The starting design was a nanobody of 120 residues, modelled with all three binding loops against a largely helical target, a DUF2277 domain-containing protein.

The target's sequence: MCRNITVLRGLEPAASSEEIYAAALQYVRKVTGVGSLSATTREPIERAAAEVARITEALLEEMPARRVPPPTVPPLRRPEVRARLGLD

The starting nanobody's sequence: QVQLQESGGGLVQAGGSLRLSCAASGSIFGILRTGWYRQAPGKQRELLASISIGGKTNYADSVKDRFTISRDNAKNTVYLQINSLKPEDTAVYYCNSRYMDADGELYSYWGQGTQVTVSS

Every structure and outcome here came from computer prediction, and none was measured at the bench. Numbering runs sequentially along each chain, with no antibody scheme, and all substitutions were in the nanobody.

In CDR1, Phe29 lay against the target's Glu43, Glu46 and Arg47, and Leu32 against its Ser17, Glu18 and Tyr21. CDR2 hydrogen-bonded to the target's Glu57 and formed a salt bridge from Lys56 to its Glu61. CDR3 stretched from the target's Glu18 across Tyr21 and Ala22 to Arg29 and Leu37.

The first step combined p.Asp101Gly and p.Ala102Ile in CDR3. Asp101 had only grazed the target, while Ala102 touched its Leu37 and Glu46 and made backbone hydrogen bonds to its Arg29 and Glu46. Predicted binding was essentially unchanged. Isoleucine also reached the target's Leu25, Arg42 and Ile45, but the backbone bond from this position to Glu46 disappeared, as did the salt bridge from the nanobody's Asp103. Gains and losses may have cancelled.

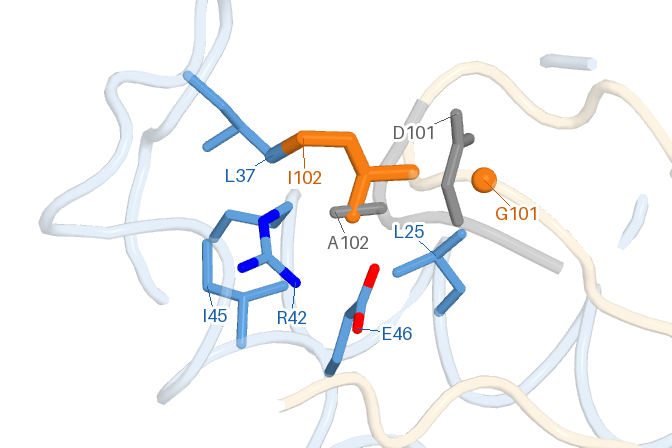
The substitutions p.Ala102Ile and p.Asp101Gly near the target's Leu25, Leu37 and Ile45, with old side chains gray, new ones orange and target residues blue. These views use one predicted model apiece and draw its polar contacts as dashes; the text goes by what most predictions agree on, which may be fewer bonds.

Next came p.Ser52Val and p.Arg98Lys. Ser52 had hydrogen-bonded to the target's Glu57, and Arg98 had paired with its Glu18. This variant ranked worse, and the model could not place it reliably. Valine has no hydroxyl to offer a carboxylate, which was a plausible cause, though the lysine may have contributed.

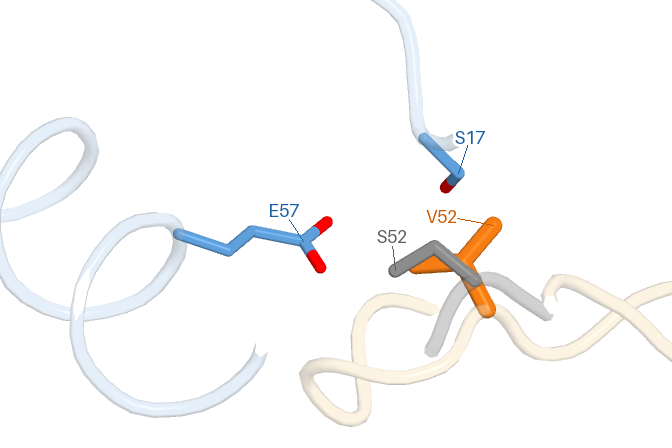
Here p.Ser52Val is shown with the target's Ser17 and Glu57.

The third step, p.Arg98Glu with p.Leu106Gln, changed that same arginine and a leucine resting on the target's Glu18 and Leu87. It ranked about level with the start. Glu98 found no lasting contact, and Gln106 only brushed the target's Glu18. Since even a charge reversal was tolerated, the Arg98 salt bridge appeared dispensable.

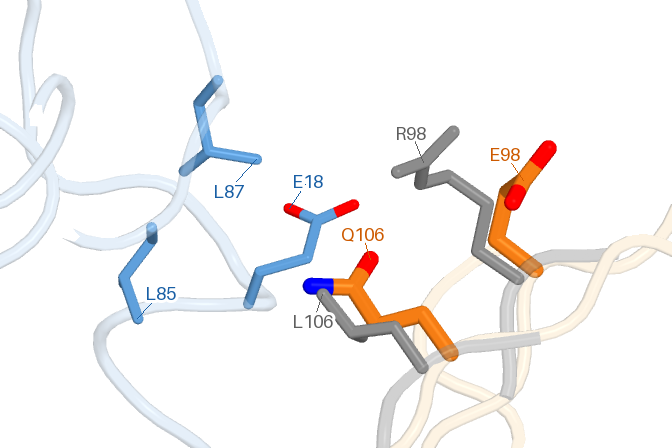
The pair p.Leu106Gln and p.Arg98Glu beside the target's Glu18, Leu85 and Leu87.

Then p.Ser27Ile and p.Asp103Phe replaced a serine that skimmed the target's Glu46 and the aspartate paired with its Arg29. The modelled interaction stayed about as strong. Ile27 remained peripheral, while Phe103 settled against the target's Leu37, perhaps making up for the lost charge pair with hydrophobic contact.

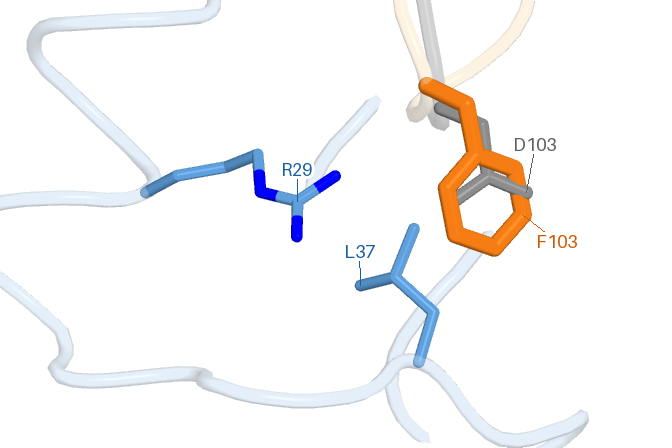
A view of p.Asp103Phe with the target's Arg29 and Leu37.

With p.Ser52Arg and p.Arg98Asn, the fifth step revisited the partners of the target's Glu57 and Glu18. Predicted binding held steady. Arg52 formed a salt bridge with Glu57 and hydrogen-bonded to the target's Ser17 and Ala15 backbone, while Asn98 scarcely reached Glu18. Position 52 could apparently accommodate a long side chain that still donated hydrogen bonds.

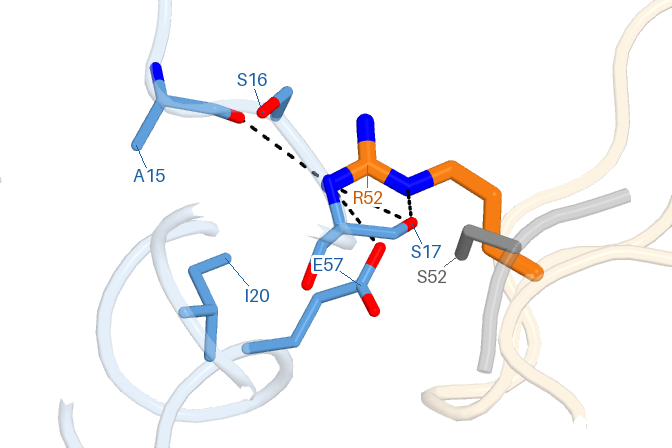
The substitution p.Ser52Arg among the target's Ala15, Ser16, Ser17 and Glu57.

In CDR2, p.Ser52Gly and p.Ile53Val shortened both the serine bonded to the target's Glu57 and an isoleucine lying over its Ala50 and Ala53. The pair was predicted to impair binding, and no dependable pose emerged. Losing the hydroxyl, or some cover over the alanines, could have been responsible.

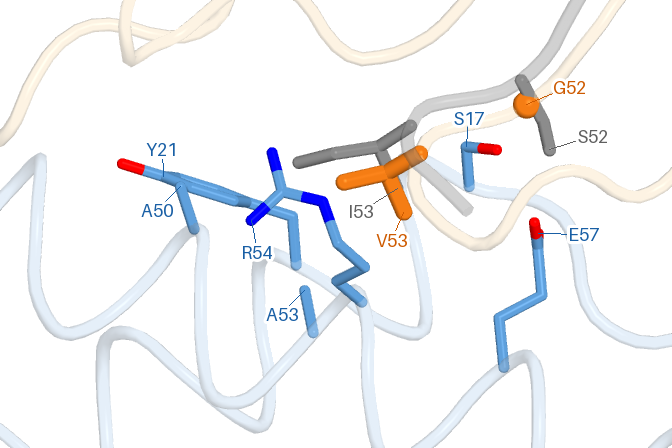
The pair p.Ile53Val and p.Ser52Gly facing the target's Ala50, Ala53 and Glu57.

The seventh step joined p.Asp103Phe to p.Leu106Met, altering the contacts with the target's Arg29 and with its Glu18 and Leu87. The ranking hardly moved. Phe103 again met the target's Leu37, Met106 kept Glu18 alone, and the nanobody's Ser27 picked up the target's Arg42 and Glu43. It looked like another even exchange.

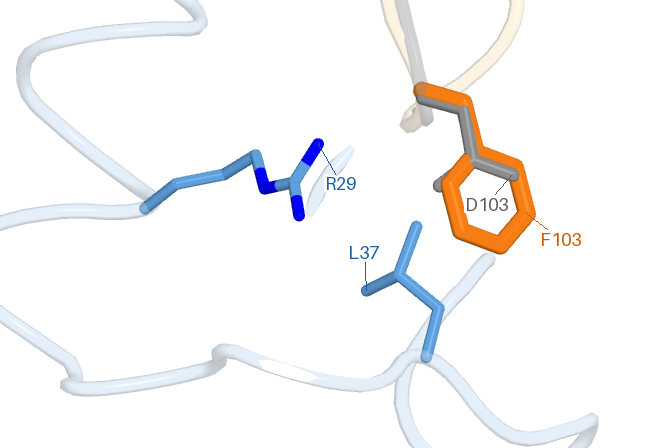
The target's Arg29 and Leu37 alongside p.Asp103Phe.

After that came p.Gly30Tyr, at a glycine just within reach of the target's Tyr21, and p.Arg98Gln, at the partner of its Glu18. The design was predicted to bind worse, with its placement uncertain. Because Arg98 had been replaced without penalty before, the likelier problem was a large ring where CDR1 had had no side chain.

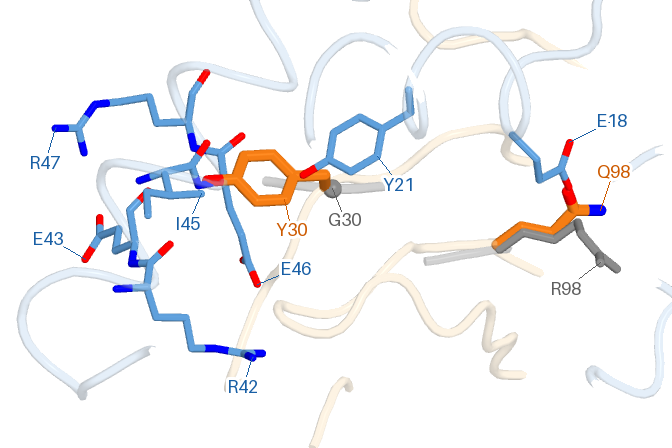
The variant with p.Gly30Tyr and p.Arg98Gln, laid onto the earlier pose, near the target's Glu18, Tyr21 and Glu46.

The ninth step introduced p.Met100Arg and p.Leu106Phe. Met100 had nestled against the target's Tyr21 and Ala22, and Leu106 against its Glu18 and Leu87. The modelled interaction got much weaker, leaving no trustworthy pose. A charged group probably suited methionine's nonpolar patch poorly, although the bulkier phenylalanine could not be excluded.

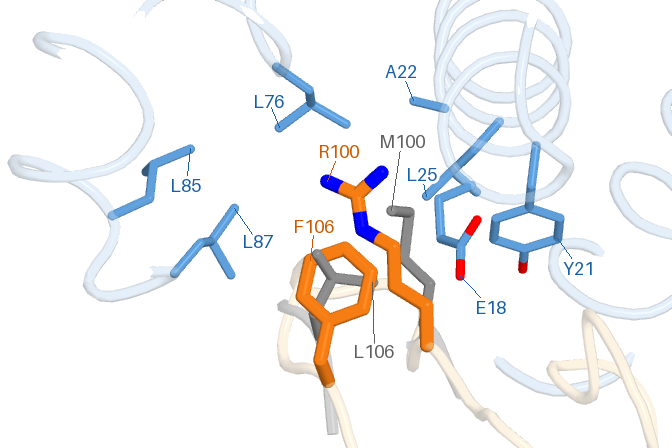
The pair p.Met100Arg and p.Leu106Phe with the target's Glu18, Tyr21, Ala22 and Leu87.

Next, p.Met100Leu and p.Ala102Leu put leucines in place of that methionine and the alanine beside the target's Leu37 and Glu46. Predicted binding was reduced, and the model settled on no clear arrangement. Position 102 had accepted isoleucine, so position 100 may have needed methionine's flexible, unbranched shape, though the effects were not separated.

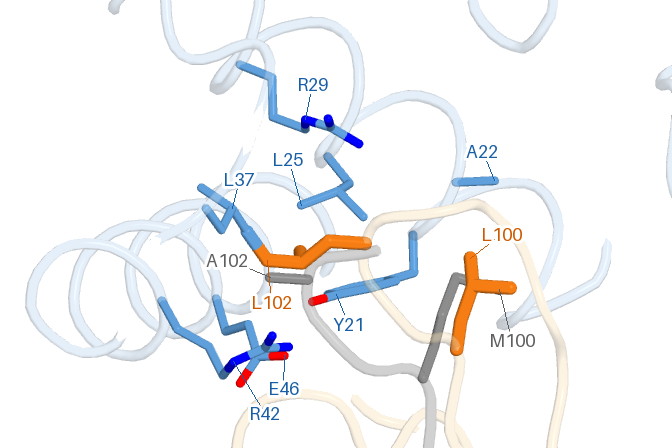
The pair p.Ala102Leu and p.Met100Leu near the target's Tyr21, Ala22, Leu37 and Glu46.

The eleventh step paired p.Arg33Pro, at a residue lightly touching the target's Ser17, with p.Leu106Gln, at the leucine on its Glu18 and Leu87. It ranked worse and could not be positioned with confidence. Gln106 had been tolerated earlier, which pointed to proline, whose ring restricts the backbone and removes an amide hydrogen.

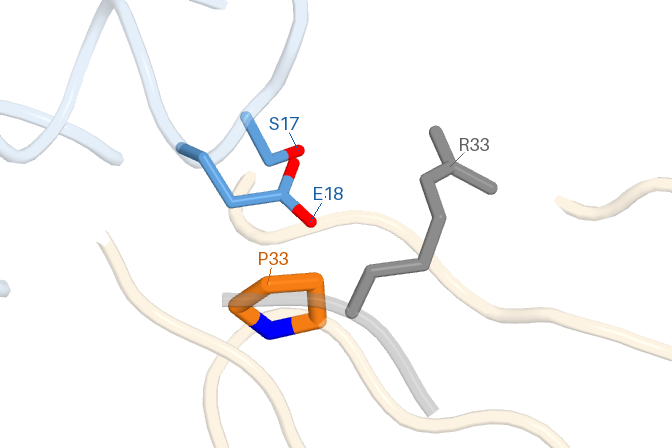
A close view of p.Arg33Pro with the target's Ser17 and Glu18.

Then p.Asp101Lys and p.Ala102Phe changed the loosely engaged aspartate and the alanine next to the target's Leu37 and Glu46. Predicted binding was much the same, so the start remained the best design so far. Lys101 stayed marginal. Phe102 reached the target's Ile45 and the loop from Val34 to Ser36, while Asp103 in the nanobody lost its salt bridge. There seemed to be room for a ring, though without net benefit here.

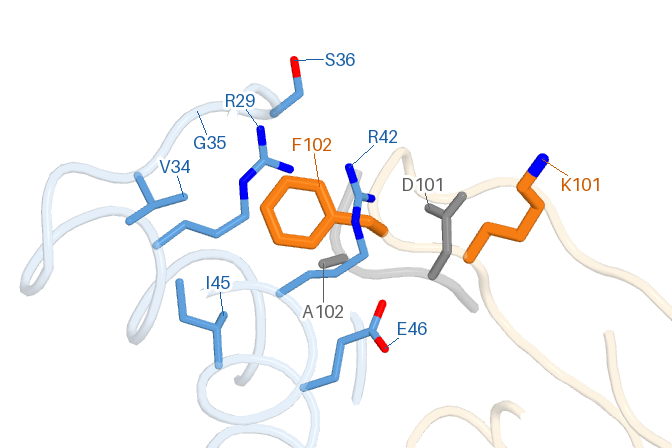
The pair p.Ala102Phe and p.Asp101Lys by the target's Arg29, Val34, Gly35, Ser36 and Ile45.

The thirteenth step replaced two glycines, through p.Gly54Ser and p.Gly104Tyr. Gly54 had made a backbone hydrogen bond to the target's Glu57, and Gly104 had barely reached its Leu25. This variant was predicted to bind better and became the best design so far. Ser54 added a side-chain bond to Glu57 and leaned on the target's Arg54. Tyr104 covered the target's Ala22, Leu25 and Gln26, hydrogen-bonding to the Gln26 backbone. Either or both may have helped by engaging previously underused surface.

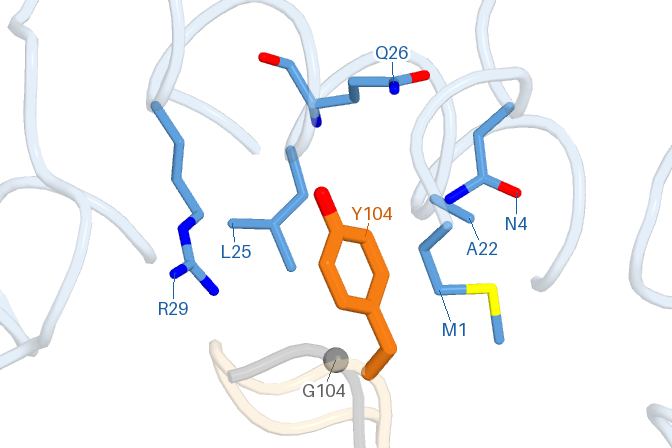
The substitution p.Gly104Tyr with the target's Ala22, Leu25, Gln26 and Arg29.

On that new background came p.Lys56Arg and p.Ala102Gly. Lys56 had paired with the target's Glu61, and Ala102 had held its Arg29, Leu37 and Glu46. Predicted binding was sharply reduced, with no convincing pose. Arginine preserved the charge, so a reasonable suspect was glycine, which removed packing and could have loosened CDR3.

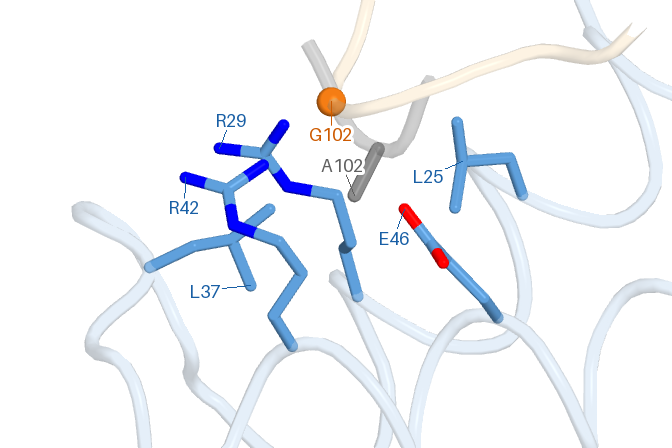
The variant with p.Ala102Gly, laid onto the earlier pose, beside the target's Arg29, Leu37 and Glu46.

The fifteenth step, p.Gly30Asp with p.Met100Ala, altered the glycine near the target's Tyr21 and the methionine now touching its Glu18, Tyr21 and Ala22. The result ranked far worse, and its position was unresolved. Alanine would have left much of that patch uncovered, while aspartate brought negative charge toward a glutamate-rich surface. Both were plausible costs.

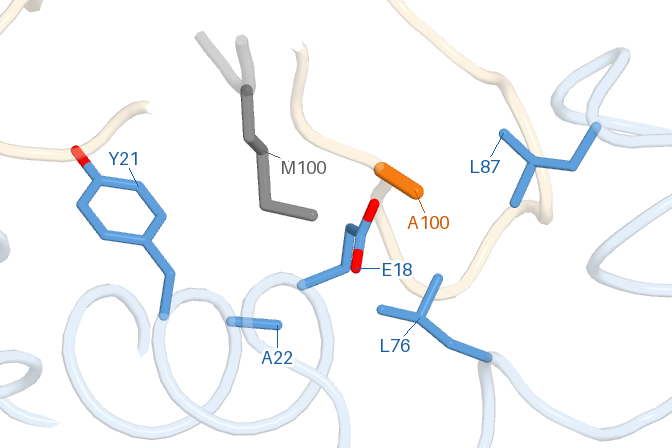
The variant with p.Met100Ala, laid onto the earlier pose, near the target's Glu18, Tyr21 and Ala22.

Next were p.Leu32Lys, at the leucine against the target's Ser17, Glu18 and Tyr21, and p.Ser54Gly, at the serine against its Arg54 and Glu57. The modelled interaction became far weaker. Lys32 touched the same residues as leucine, but Gly54 kept only its backbone bond, and the neighbouring Ile53 lost the target's Arg54. The drop may have reflected both a looser CDR2 and the cost of partly burying a charge.

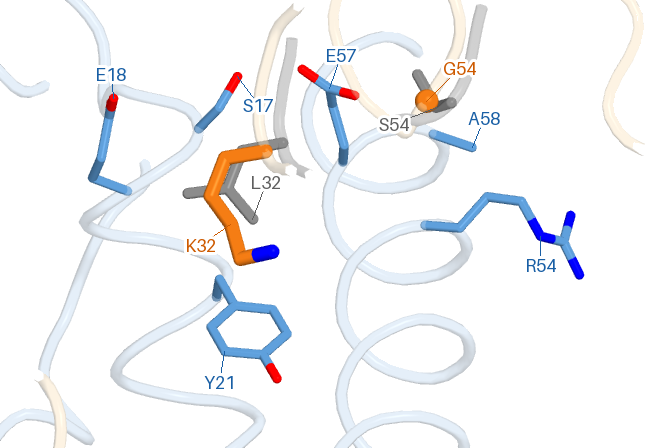
The pair p.Leu32Lys and p.Ser54Gly with the target's Ser17, Glu18, Tyr21, Arg54 and Glu57.

The seventeenth step, p.Gly30Thr with p.Leu32Phe, enlarged two CDR1 residues that bordered the target's Tyr21. Together they were predicted to impair binding. Phe32 retained leucine's partners and Thr30 met the target's Glu46, but the nanobody's Phe29 slipped off Glu43 and Glu46. The added bulk may have displaced the loop.

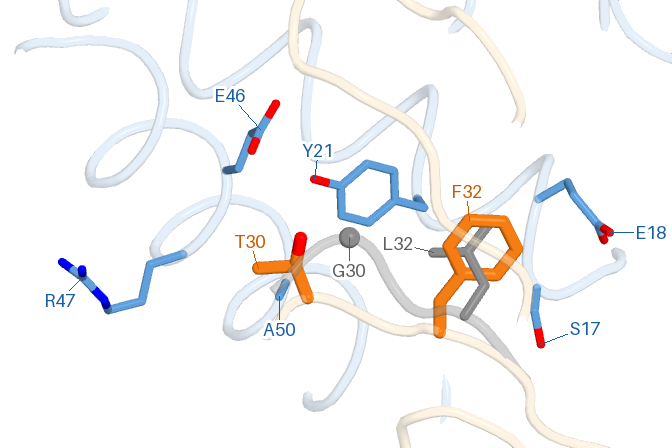
The pair p.Leu32Phe and p.Gly30Thr near the target's Ser17, Glu18, Tyr21 and Glu46.

Then came p.Ser52Thr, at the serine bonded to the target's Glu57, and p.Ala102Tyr, at the alanine by its Arg29, Leu37 and Glu46. Predicted binding was improved, making this the best design so far. Thr52 kept the hydrogen bond. Tyr102 lay against the target's Arg29, Ser36, Leu37 and Ile45 and bonded to its Val34 backbone, although the nanobody's Asp103 lost its salt bridges. A ring with a hydrogen-bond donor may have offered what phenylalanine could not, but the accompanying substitutions differed too.

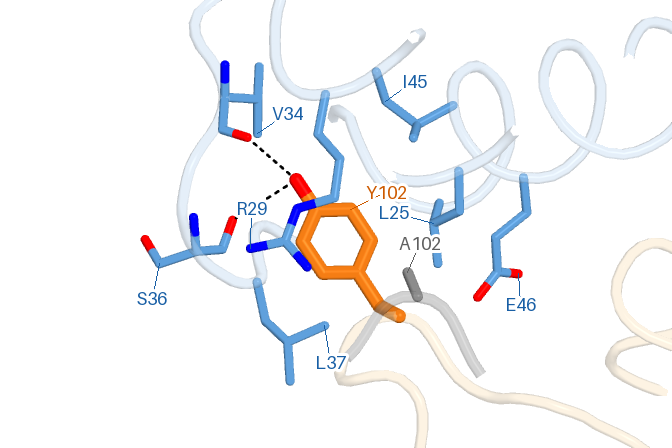
The substitution p.Ala102Tyr among the target's Arg29, Val34, Ser36, Leu37 and Ile45.

Building on this, p.Tyr102Trp and p.Ser108Asp replaced the tyrosine lying against the target's loop and a serine with no persistent contact. The modelled interaction got stronger, and the variant became the best design so far. Trp102 extended the packing to the target's Val34, Arg42 and Glu46 and hydrogen-bonded to its Gly35 backbone. Elsewhere, Ser27 gained a bond to the target's Arg42, and Tyr99 lost one to its Glu46. Asp108 made no lasting contact, so the broader indole ring was the likelier source of the gain.

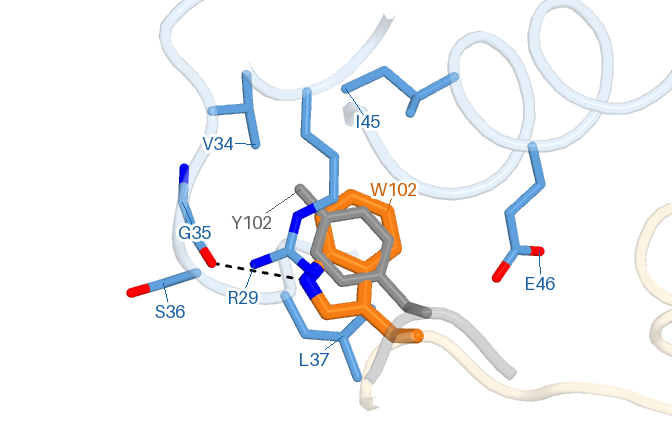
The substitution p.Tyr102Trp with the target's Arg29, Val34, Gly35, Leu37 and Ile45.

That design was the best overall, carrying p.Ser52Thr, p.Gly54Ser, p.Ala102Trp, p.Gly104Tyr and p.Ser108Asp. It ranked far better than the start, though its predicted interface was only moderately confident.

Its sequence: QVQLQESGGGLVQAGGSLRLSCAASGSIFGILRTGWYRQAPGKQRELLASITISGKTNYADSVKDRFTISRDNAKNTVYLQINSLKPEDTAVYYCNSRYMDWDYELYDYWGQGTQVTVSS

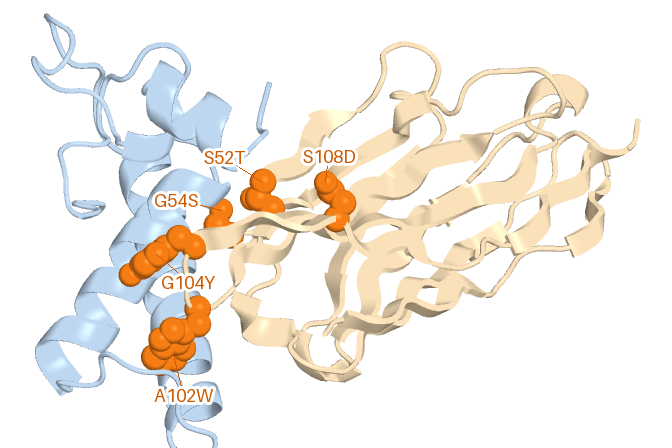
The whole final complex, with the target pale blue, the nanobody pale orange and the side chains differing from the start as orange spheres.

For this target, the predictions favored a large aromatic with a hydrogen-bond donor at nanobody position 102, best of all tryptophan, between the target's Arg29, Ile45 and loop from Val34 to Leu37. They also favored Tyr104 over the target's Ala22, Leu25 and Gln26, and small hydroxyl side chains at 52 and 54 facing its Glu57. These preferences were inferred from paired substitutions.

The best designs retained Met100 and Leu32 around the target's Tyr21, Phe29 and Ile53 as hydrophobic contacts, and Lys56 opposite the target's Glu61. The salt bridges from the nanobody's Arg98 and Asp103 appeared negotiable. What the predictions argued against was replacing Met100 or Leu32, adding a side chain at Gly30, putting proline at 33, removing the donor at 52, or shrinking 102 to glycine.